The target is a heat-shock protein from Methanobacterium. The site considered here is a stretch of its β-strands and adjoining loops, approached by a minibinder of 91 residues.

Target sequence: MAEEGNTEKIPVSPATFVYHTEDEYIMEVELPGVKKEDININVTENTFCVRAPRRNTEYNGCWVLAHDFDPDKGSAQYENGLLTIRMPLTEEREKPSREIDVM

Starting binder sequence: MLEEIEERLEEAYEKLKKGERRILIAELEYKDYIVYVYLAKTESGERFLSIFIARKDNELVQIAFEYDEKDEDLTAEEVVELVKQALEKVN

Modelled complex:
Amino acid sequence: MAEEGNTEKIPVSPATFVYHTEDEYIMEVELPGVKKEDININVTENTFCVRAPRRNTEYNGCWVLAHDFDPDKGSAQYENGLLTIRMPLTEEREKPSREIDVM
Amino acid sequence: MLEEIEERLEEAYEKLKKGERRILIAELEYKDYIVYVYLAKTESGERFLSIFIARKDNELVQIAFEYDEKDEDLTAEEVVELVKQALEKVN
Repeated sequence: MAEEGNTEKIPVSPATFVYHTEDEYIMEVELPGVKKEDININVTENTFCVRAPRRNTEYNGCWVLAHDFDPDKGSAQYENGLLTIRMPLTEEREKPSREIDVM
Repeated sequence: MLEEIEERLEEAYEKLKKGERRILIAELEYKDYIVYVYLAKTESGERFLSIFIARKDNELVQIAFEYDEKDEDLTAEEVVELVKQALEKVN
């Protein structure tokens, strides 16, 4: 495995908002000061990871989501320092729900 | 614990009304995990609860849960129940 941890860059977890609509997950990742072409998004069945170098730091984070999604159908846009990732929910529509039981 | 969460939740809803977008309402430890709970809103003003769970030895990897607040403000009991449900899915 590459020893990327030997770089002098300090890893910083970017501020991230995760939510969903009935049809998709939406991820808003704050990446001020990076070049769009330097943003790396790696997606697996329920995990996405974002890396983006910035001068003396490296934004670096992985988020495991509660529901599975199809990584081949996602899209990403970066504008004004904000990376927005949209991932369609699967046809089974398993999403977190708020069930409130009194204990 | 419920009283502490209730107080922070009340303060968080006040801060959302004043324009803040994300307020930490709880930071909890459970076994080898750290749990961060935020009350937040989207740019369009839709409120939601975010729960991030990370291992203490690797906080760059987080498990993310989100729960919509479509009708009414959450209570502290609802927040605790959602945290319990999220933790069960991590184990």

In the starting complex, the binder's fourth strand and the loop before it pair with target C62 and V64 through backbone hydrogen bonds. Binder side chains also reach the target strand running from T16 to H20, which presents the rings of F17 and Y19. All structures here are computed, and every change in binding is a model's judgement of the interface, not a measurement. Each variant mutates the binder and is compared with the working design, the best one found up to that point.

The first variant, I63A, shortens an isoleucine on the binder's fourth strand that rests against target V64. It is predicted to impair binding. The model cannot place this binder with confidence, so any explanation is tentative, but a methyl group may be too small to cover the valine.

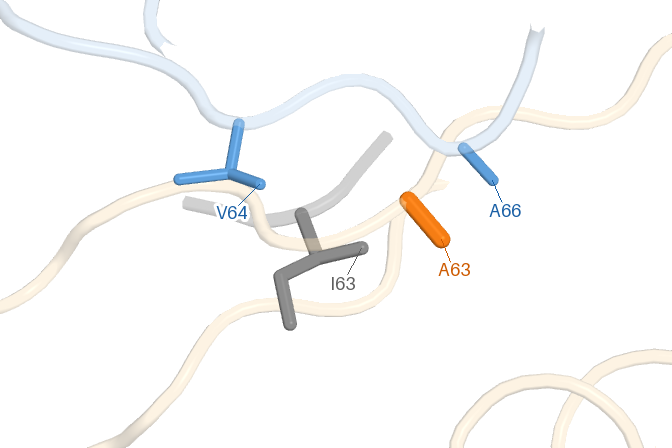
I63A beside target V64 and A66, with the old side chain in gray, the new one in orange and the target's residues in blue. Throughout, dashed lines are the polar contacts of just the one model drawn; some don't hold up in repeat predictions, and the text doesn't count them.

Further along that strand, E66D alters a glutamate that lies against target Y19, H20 and Y25 and hydrogen-bonds to H20. The modelled interface improves greatly, and this becomes the working design. The aspartate trades Y25 for V18 and adds a hydrogen bond to the backbone of H20, while binder F52 also reaches target V18. The shorter side chain probably holds the same charge closer to the target's main chain.

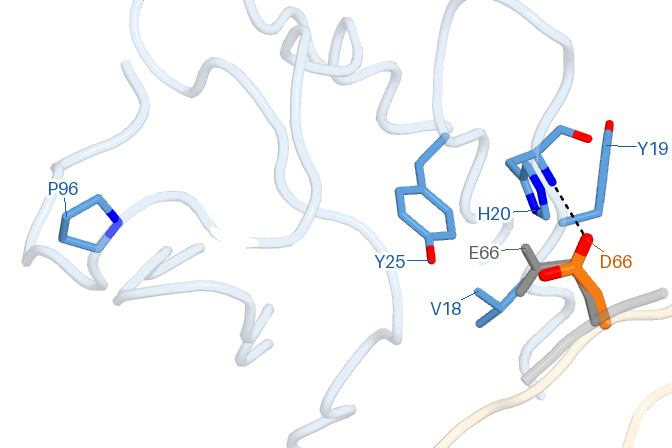
E66D with target V18, Y19, H20 and Y25.

S50N+I63H changes a third-strand serine with no consistent target contact, along with the isoleucine that now only grazes target V64. The pair is computed to be favorable and is carried forward. N50 hydrogen-bonds to the backbone of target V18, H63 sits against V64, and binder A40 meets target F17. A longer polar reach at 50 and a flat ring at 63 could both help, and their contributions cannot be separated.

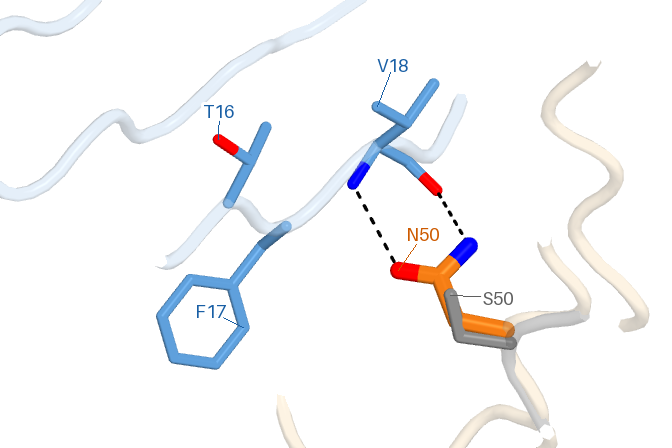
S50N with target T16, F17 and V18.

On the binder's first strand, R22 contacts target A15 and F17 and hydrogen-bonds to the backbone of T16. R22E reverses its charge, and the result is a predicted loss. The glutamate retains only F17, and binder F52 parts from target V18. A carboxylate cannot donate a hydrogen bond as arginine does, which may be why the link to T16 disappears.

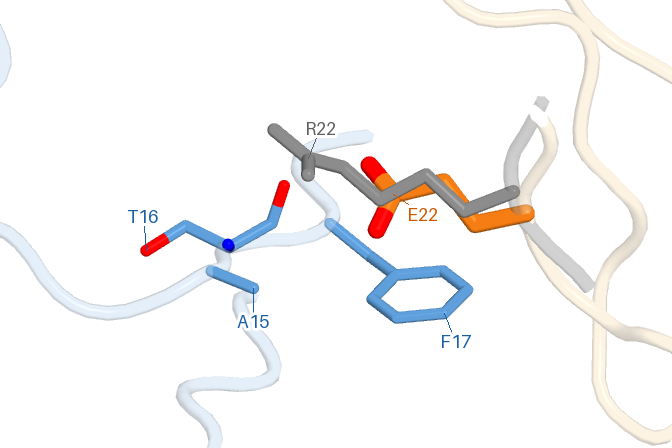
R22E with target A15, T16 and F17.

R22S+N50W replaces that same arginine together with the asparagine bonded to the backbone of target V18. This variant is predicted to bind far worse, and no reliable arrangement of the complex emerges. Serine may be too short to reach T16, and tryptophan may crowd the target strand, but neither mutation can be singled out.

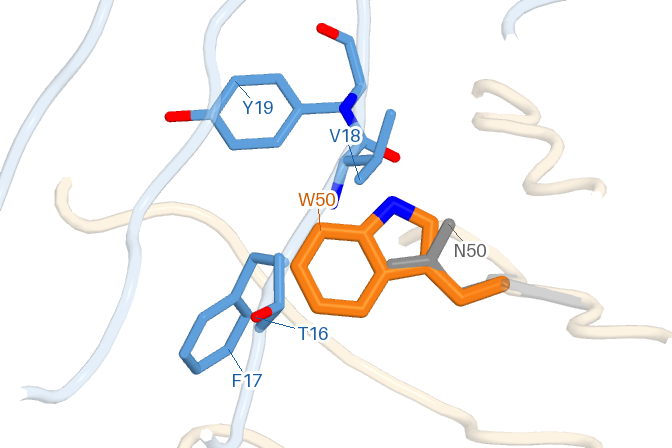
N50W with target T16, F17, V18 and Y19, the variant laid onto the earlier design's pose.

With R22P, proline takes the place of the arginine spanning target A15, T16 and F17. The modelled interface deteriorates. P22 touches F17 but makes no bond to T16. Binder R21, A40 and F48 all lose F17, although binder Y38 gains it and binder E43 forms a backbone hydrogen bond to target Y19. Proline offers no donor and fits poorly in a strand, which could explain the rearrangement.

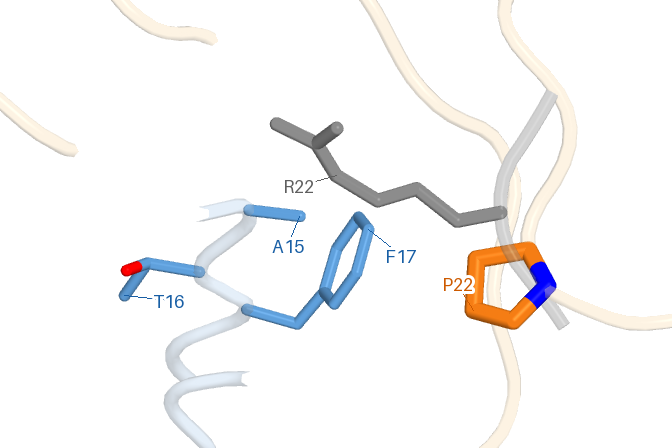
R22P with target A15, T16 and F17.

E43D shortens a binder loop glutamate that lies near the like charge of target E28. Predicted binding is essentially unchanged, and the mutation is not kept. The aspartate only brushes target Y19 and E28, suggesting that little depends on this peripheral position.

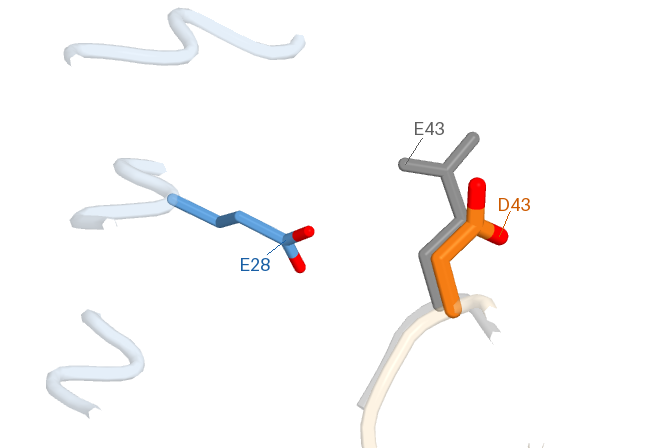
E43D near target E28.

F52I exchanges a third-strand phenylalanine, which leans on target V18 and W63, for a branched aliphatic residue. It is computed to be strongly unfavorable. The isoleucine makes no lasting target contact. Binder Q62 now contacts and hydrogen-bonds to target W63, but binder R22 loses target A15 and binder F48 loses target F17. Hydrophobicity alone seems insufficient here, since the ring's reach and breadth appear necessary to meet the target.

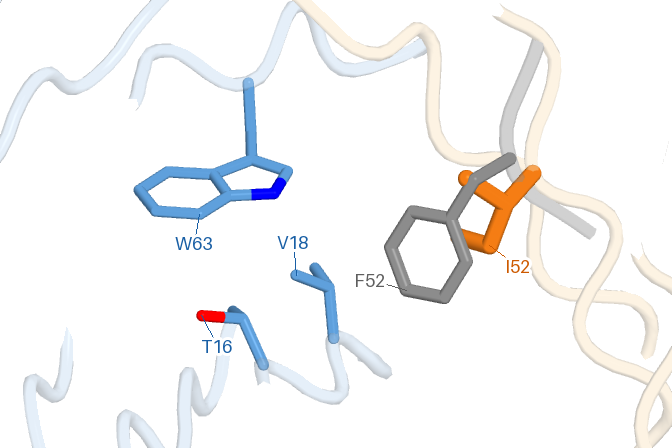
F52I with target T16, V18 and W63.

Q62P+A64V acts on the pairing strand, where binder Q62 makes backbone hydrogen bonds with target C62 and V64, and binder A64 bonds to target V64 while touching V18 and W63. The combination is predicted to impair binding. The new valine keeps the alanine's contacts, and the proline touches target W63 but loses the bond to C62. Binder L60 also loses its bond to target C62 and its contact with P11, and binder F52 leaves target V18. Proline's lack of an amide hydrogen plausibly frays the pairing, though the valine may contribute.

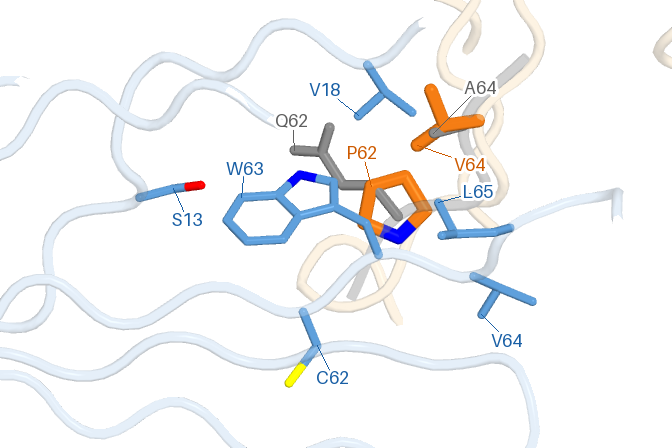
Q62P+A64V with target S13, V18, C62, W63, V64 and L65.

Binder F48, on the third strand, lies against target F17 and Y19. F48Q makes it polar and flexible, and the variant is predicted to bind worse. Glutamine keeps only Y19, and binder A64 loses target V18. A narrow amide side chain probably cannot cover both aromatic residues as a ring can.

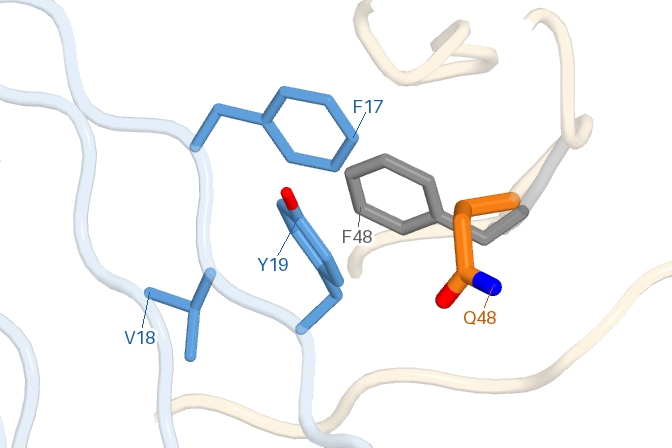
F48Q with target F17, V18 and Y19.

F48W puts an indole in place of the same phenyl ring against target F17 and Y19. This brings a predicted gain, and the tryptophan joins the working design. W48 keeps both partners and extends to target H20. Binder T42 picks up F17 as binder R21 and R22 release it, and binder E43 no longer lies close to target E28. The broader aromatic surface likely suits this cluster of rings.

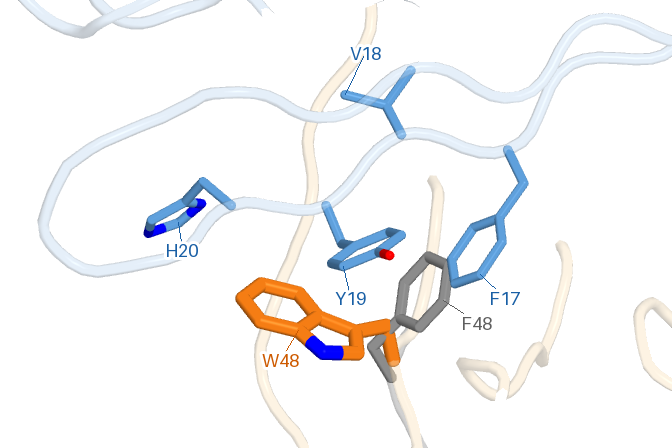
F48W with target F17, V18, Y19 and H20.

E43P removes the charge from the loop glutamate, which now has no persistent target contact. The modelled interface neither improves nor deteriorates appreciably, so E43 stays. Like the aspartate before it, the proline only skims target Y19 and E28, consistent with a tolerant position at the rim.

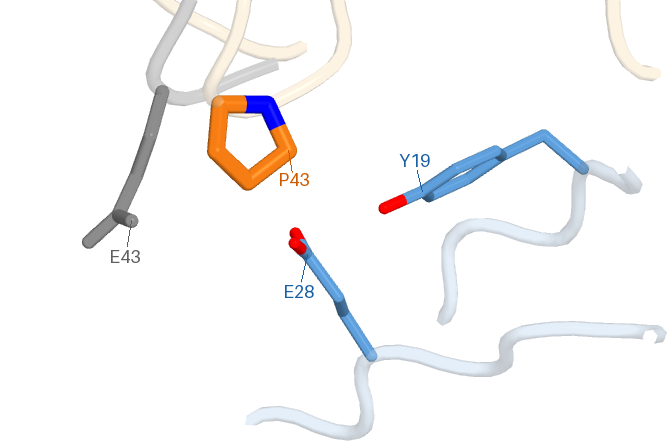
E43P with target Y19 and E28.

R22G+H63N removes the arginine side chain, now touching target A15 and T16 and bonded to the T16 backbone, and shrinks the histidine against target V64. A large predicted loss follows. G22 makes only glancing contact with target F17, and N63 with V64. Support is probably weakened on both target strands at once, although the share of each mutation is unknown.

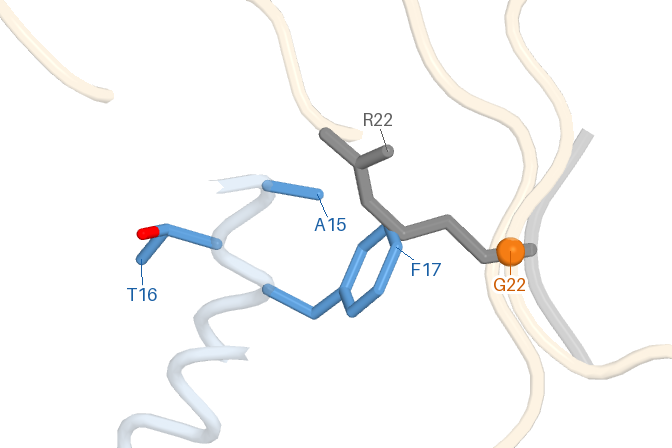
R22G with target A15, T16 and F17.

In the loop before the binder's fourth strand, L60 touches target P11 and N60 and makes a backbone hydrogen bond with C62. L60F leaves predicted binding about level and is not adopted. The phenylalanine keeps the bond and P11, exchanging N60 for target V12 and S13. The main-chain interaction may matter more than which large hydrophobic side chain accompanies it.

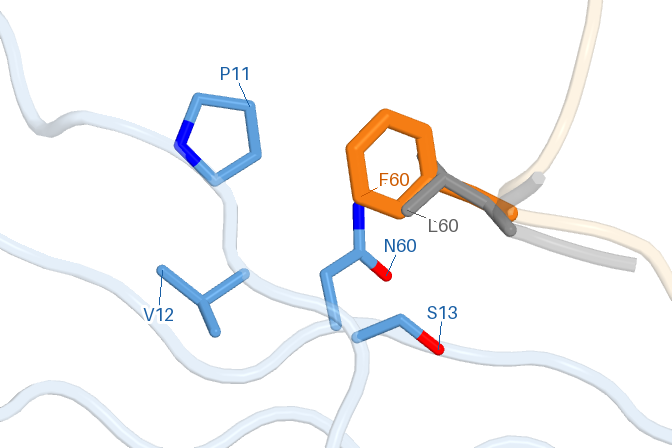
L60F with target P11, V12, S13 and N60.

A40R introduces a long, charged side chain on the binder's second strand, where alanine contacts target F17. The modelled interface deteriorates sharply. The binder shifts on the target, and R40 finds no regular partner. Binder R22 loses its bond to target T16, binder V61 leaves target C62, and binder A64 leaves target W63. The space beside F17 seems too tight, and perhaps too nonpolar, for arginine.

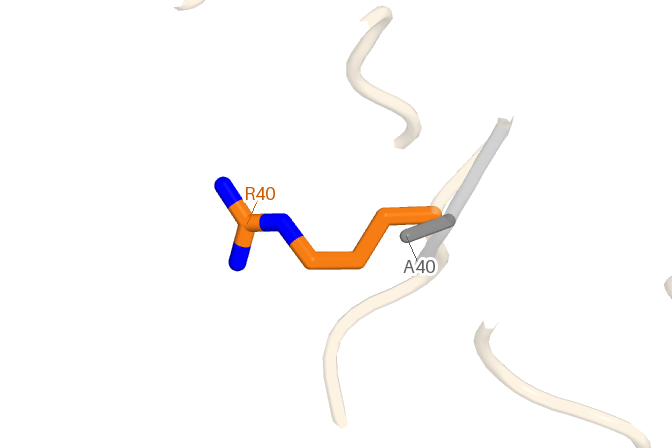
A40R with the old binder laid onto the new pose, where no target residue is close enough to be drawn.

R22N substitutes a short, neutral amide for the arginine that touches target A15 and T16 and bonds to the T16 backbone. The variant is predicted to bind about as well as the working design, which retains R22. Asparagine preserves the hydrogen bond, though not the packing, while binder L60 and V61 lose side-chain contact with target P11 and C62, respectively. Set beside the other substitutions here, this suggests that bonding to T16 matters more than positive charge.

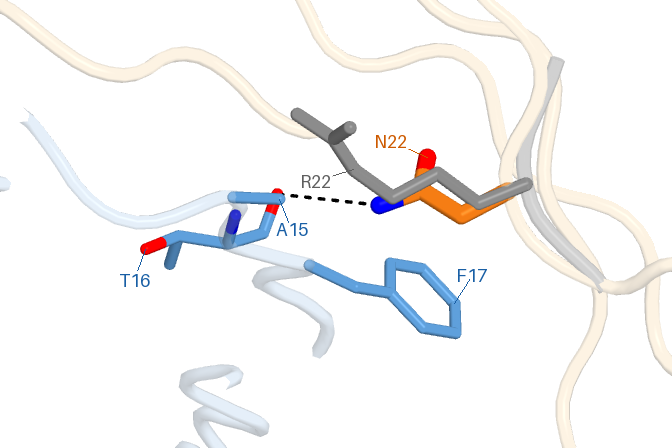
R22N with target A15, T16 and F17.

A40L+L60F enlarges both the alanine against target F17 and the leucine beside target P11, N60 and C62. The pair is computed to be unfavorable. F60 makes the same contacts as it does alone. L40 touches F17, as does binder R22 again, but binder T42 and W48 lose it. Since L60F alone is neutral, the leucine at 40 is the likelier cause, apparently displacing its neighbors from the target ring.

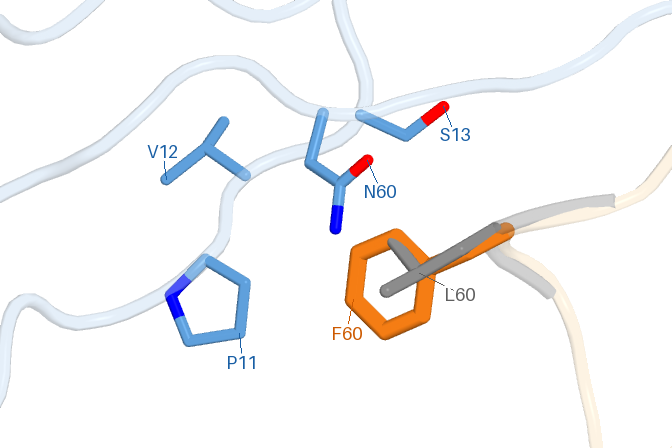
L60F, from the variant A40L+L60F, with target P11, V12, S13 and N60.

L28I+L60F combines a change to a first-strand leucine that has no stable target contact with the same replacement beside target P11, N60 and C62. There is no clear predicted gain or loss, and neither mutation is kept. I28 likewise stays out of the interface, and F60 again meets target P11, V12 and S13 while bonding to C62, so the isoleucine appears to add little.

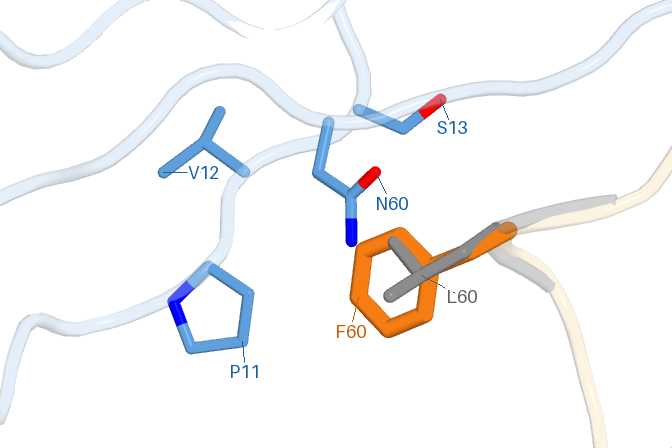
L60F, from the variant L28I+L60F, with target P11, V12, S13 and N60.

The best design overall carries F48W+S50N+I63H+E66D. It is predicted to bind far better than the starting design, with a confidently modelled interface that also includes a salt bridge from binder R21 to target E28.

Final binder sequence: MLEEIEERLEEAYEKLKKGERRILIAELEYKDYIVYVYLAKTESGERWLNIFIARKDNELVQHAFDYDEKDEDLTAEEVVELVKQALEKVN

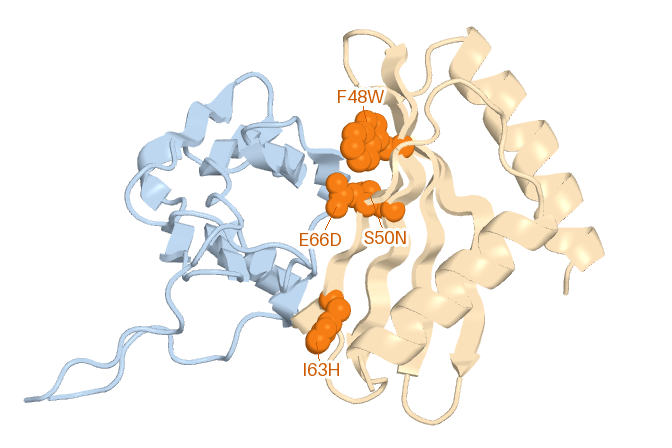
The whole final complex, with the target in pale blue, the binder in pale orange and the side chains that differ from the start as orange spheres.

For this target, the predictions favor a binder that pairs its backbone with target C62 and V64, through binder positions 60, 62 and 64, and engages the target strand from T16 to H20 with side chains. Along that strand they favor polar groups able to reach the main chain: arginine or asparagine at binder 22 for T16, and aspartate at 66, which bonds to H20. Asparagine at 50, for V18, also belongs to the favored design, though its benefit is seen only together with histidine at 63 against target V64.

The target's rings are best met in these models by aromatic residues, with tryptophan at binder 48 across F17, Y19 and H20, and phenylalanine at 52 against W63, while a small alanine at 40 leaves room around F17. Positions 43 and 60 tolerate the replacements tried. The predictions argue against bulk at 40, loss of the ring at 48 or 52, alanine at 63, residues at 22 that give up the bond to T16 and, less certainly, proline within the pairing strand.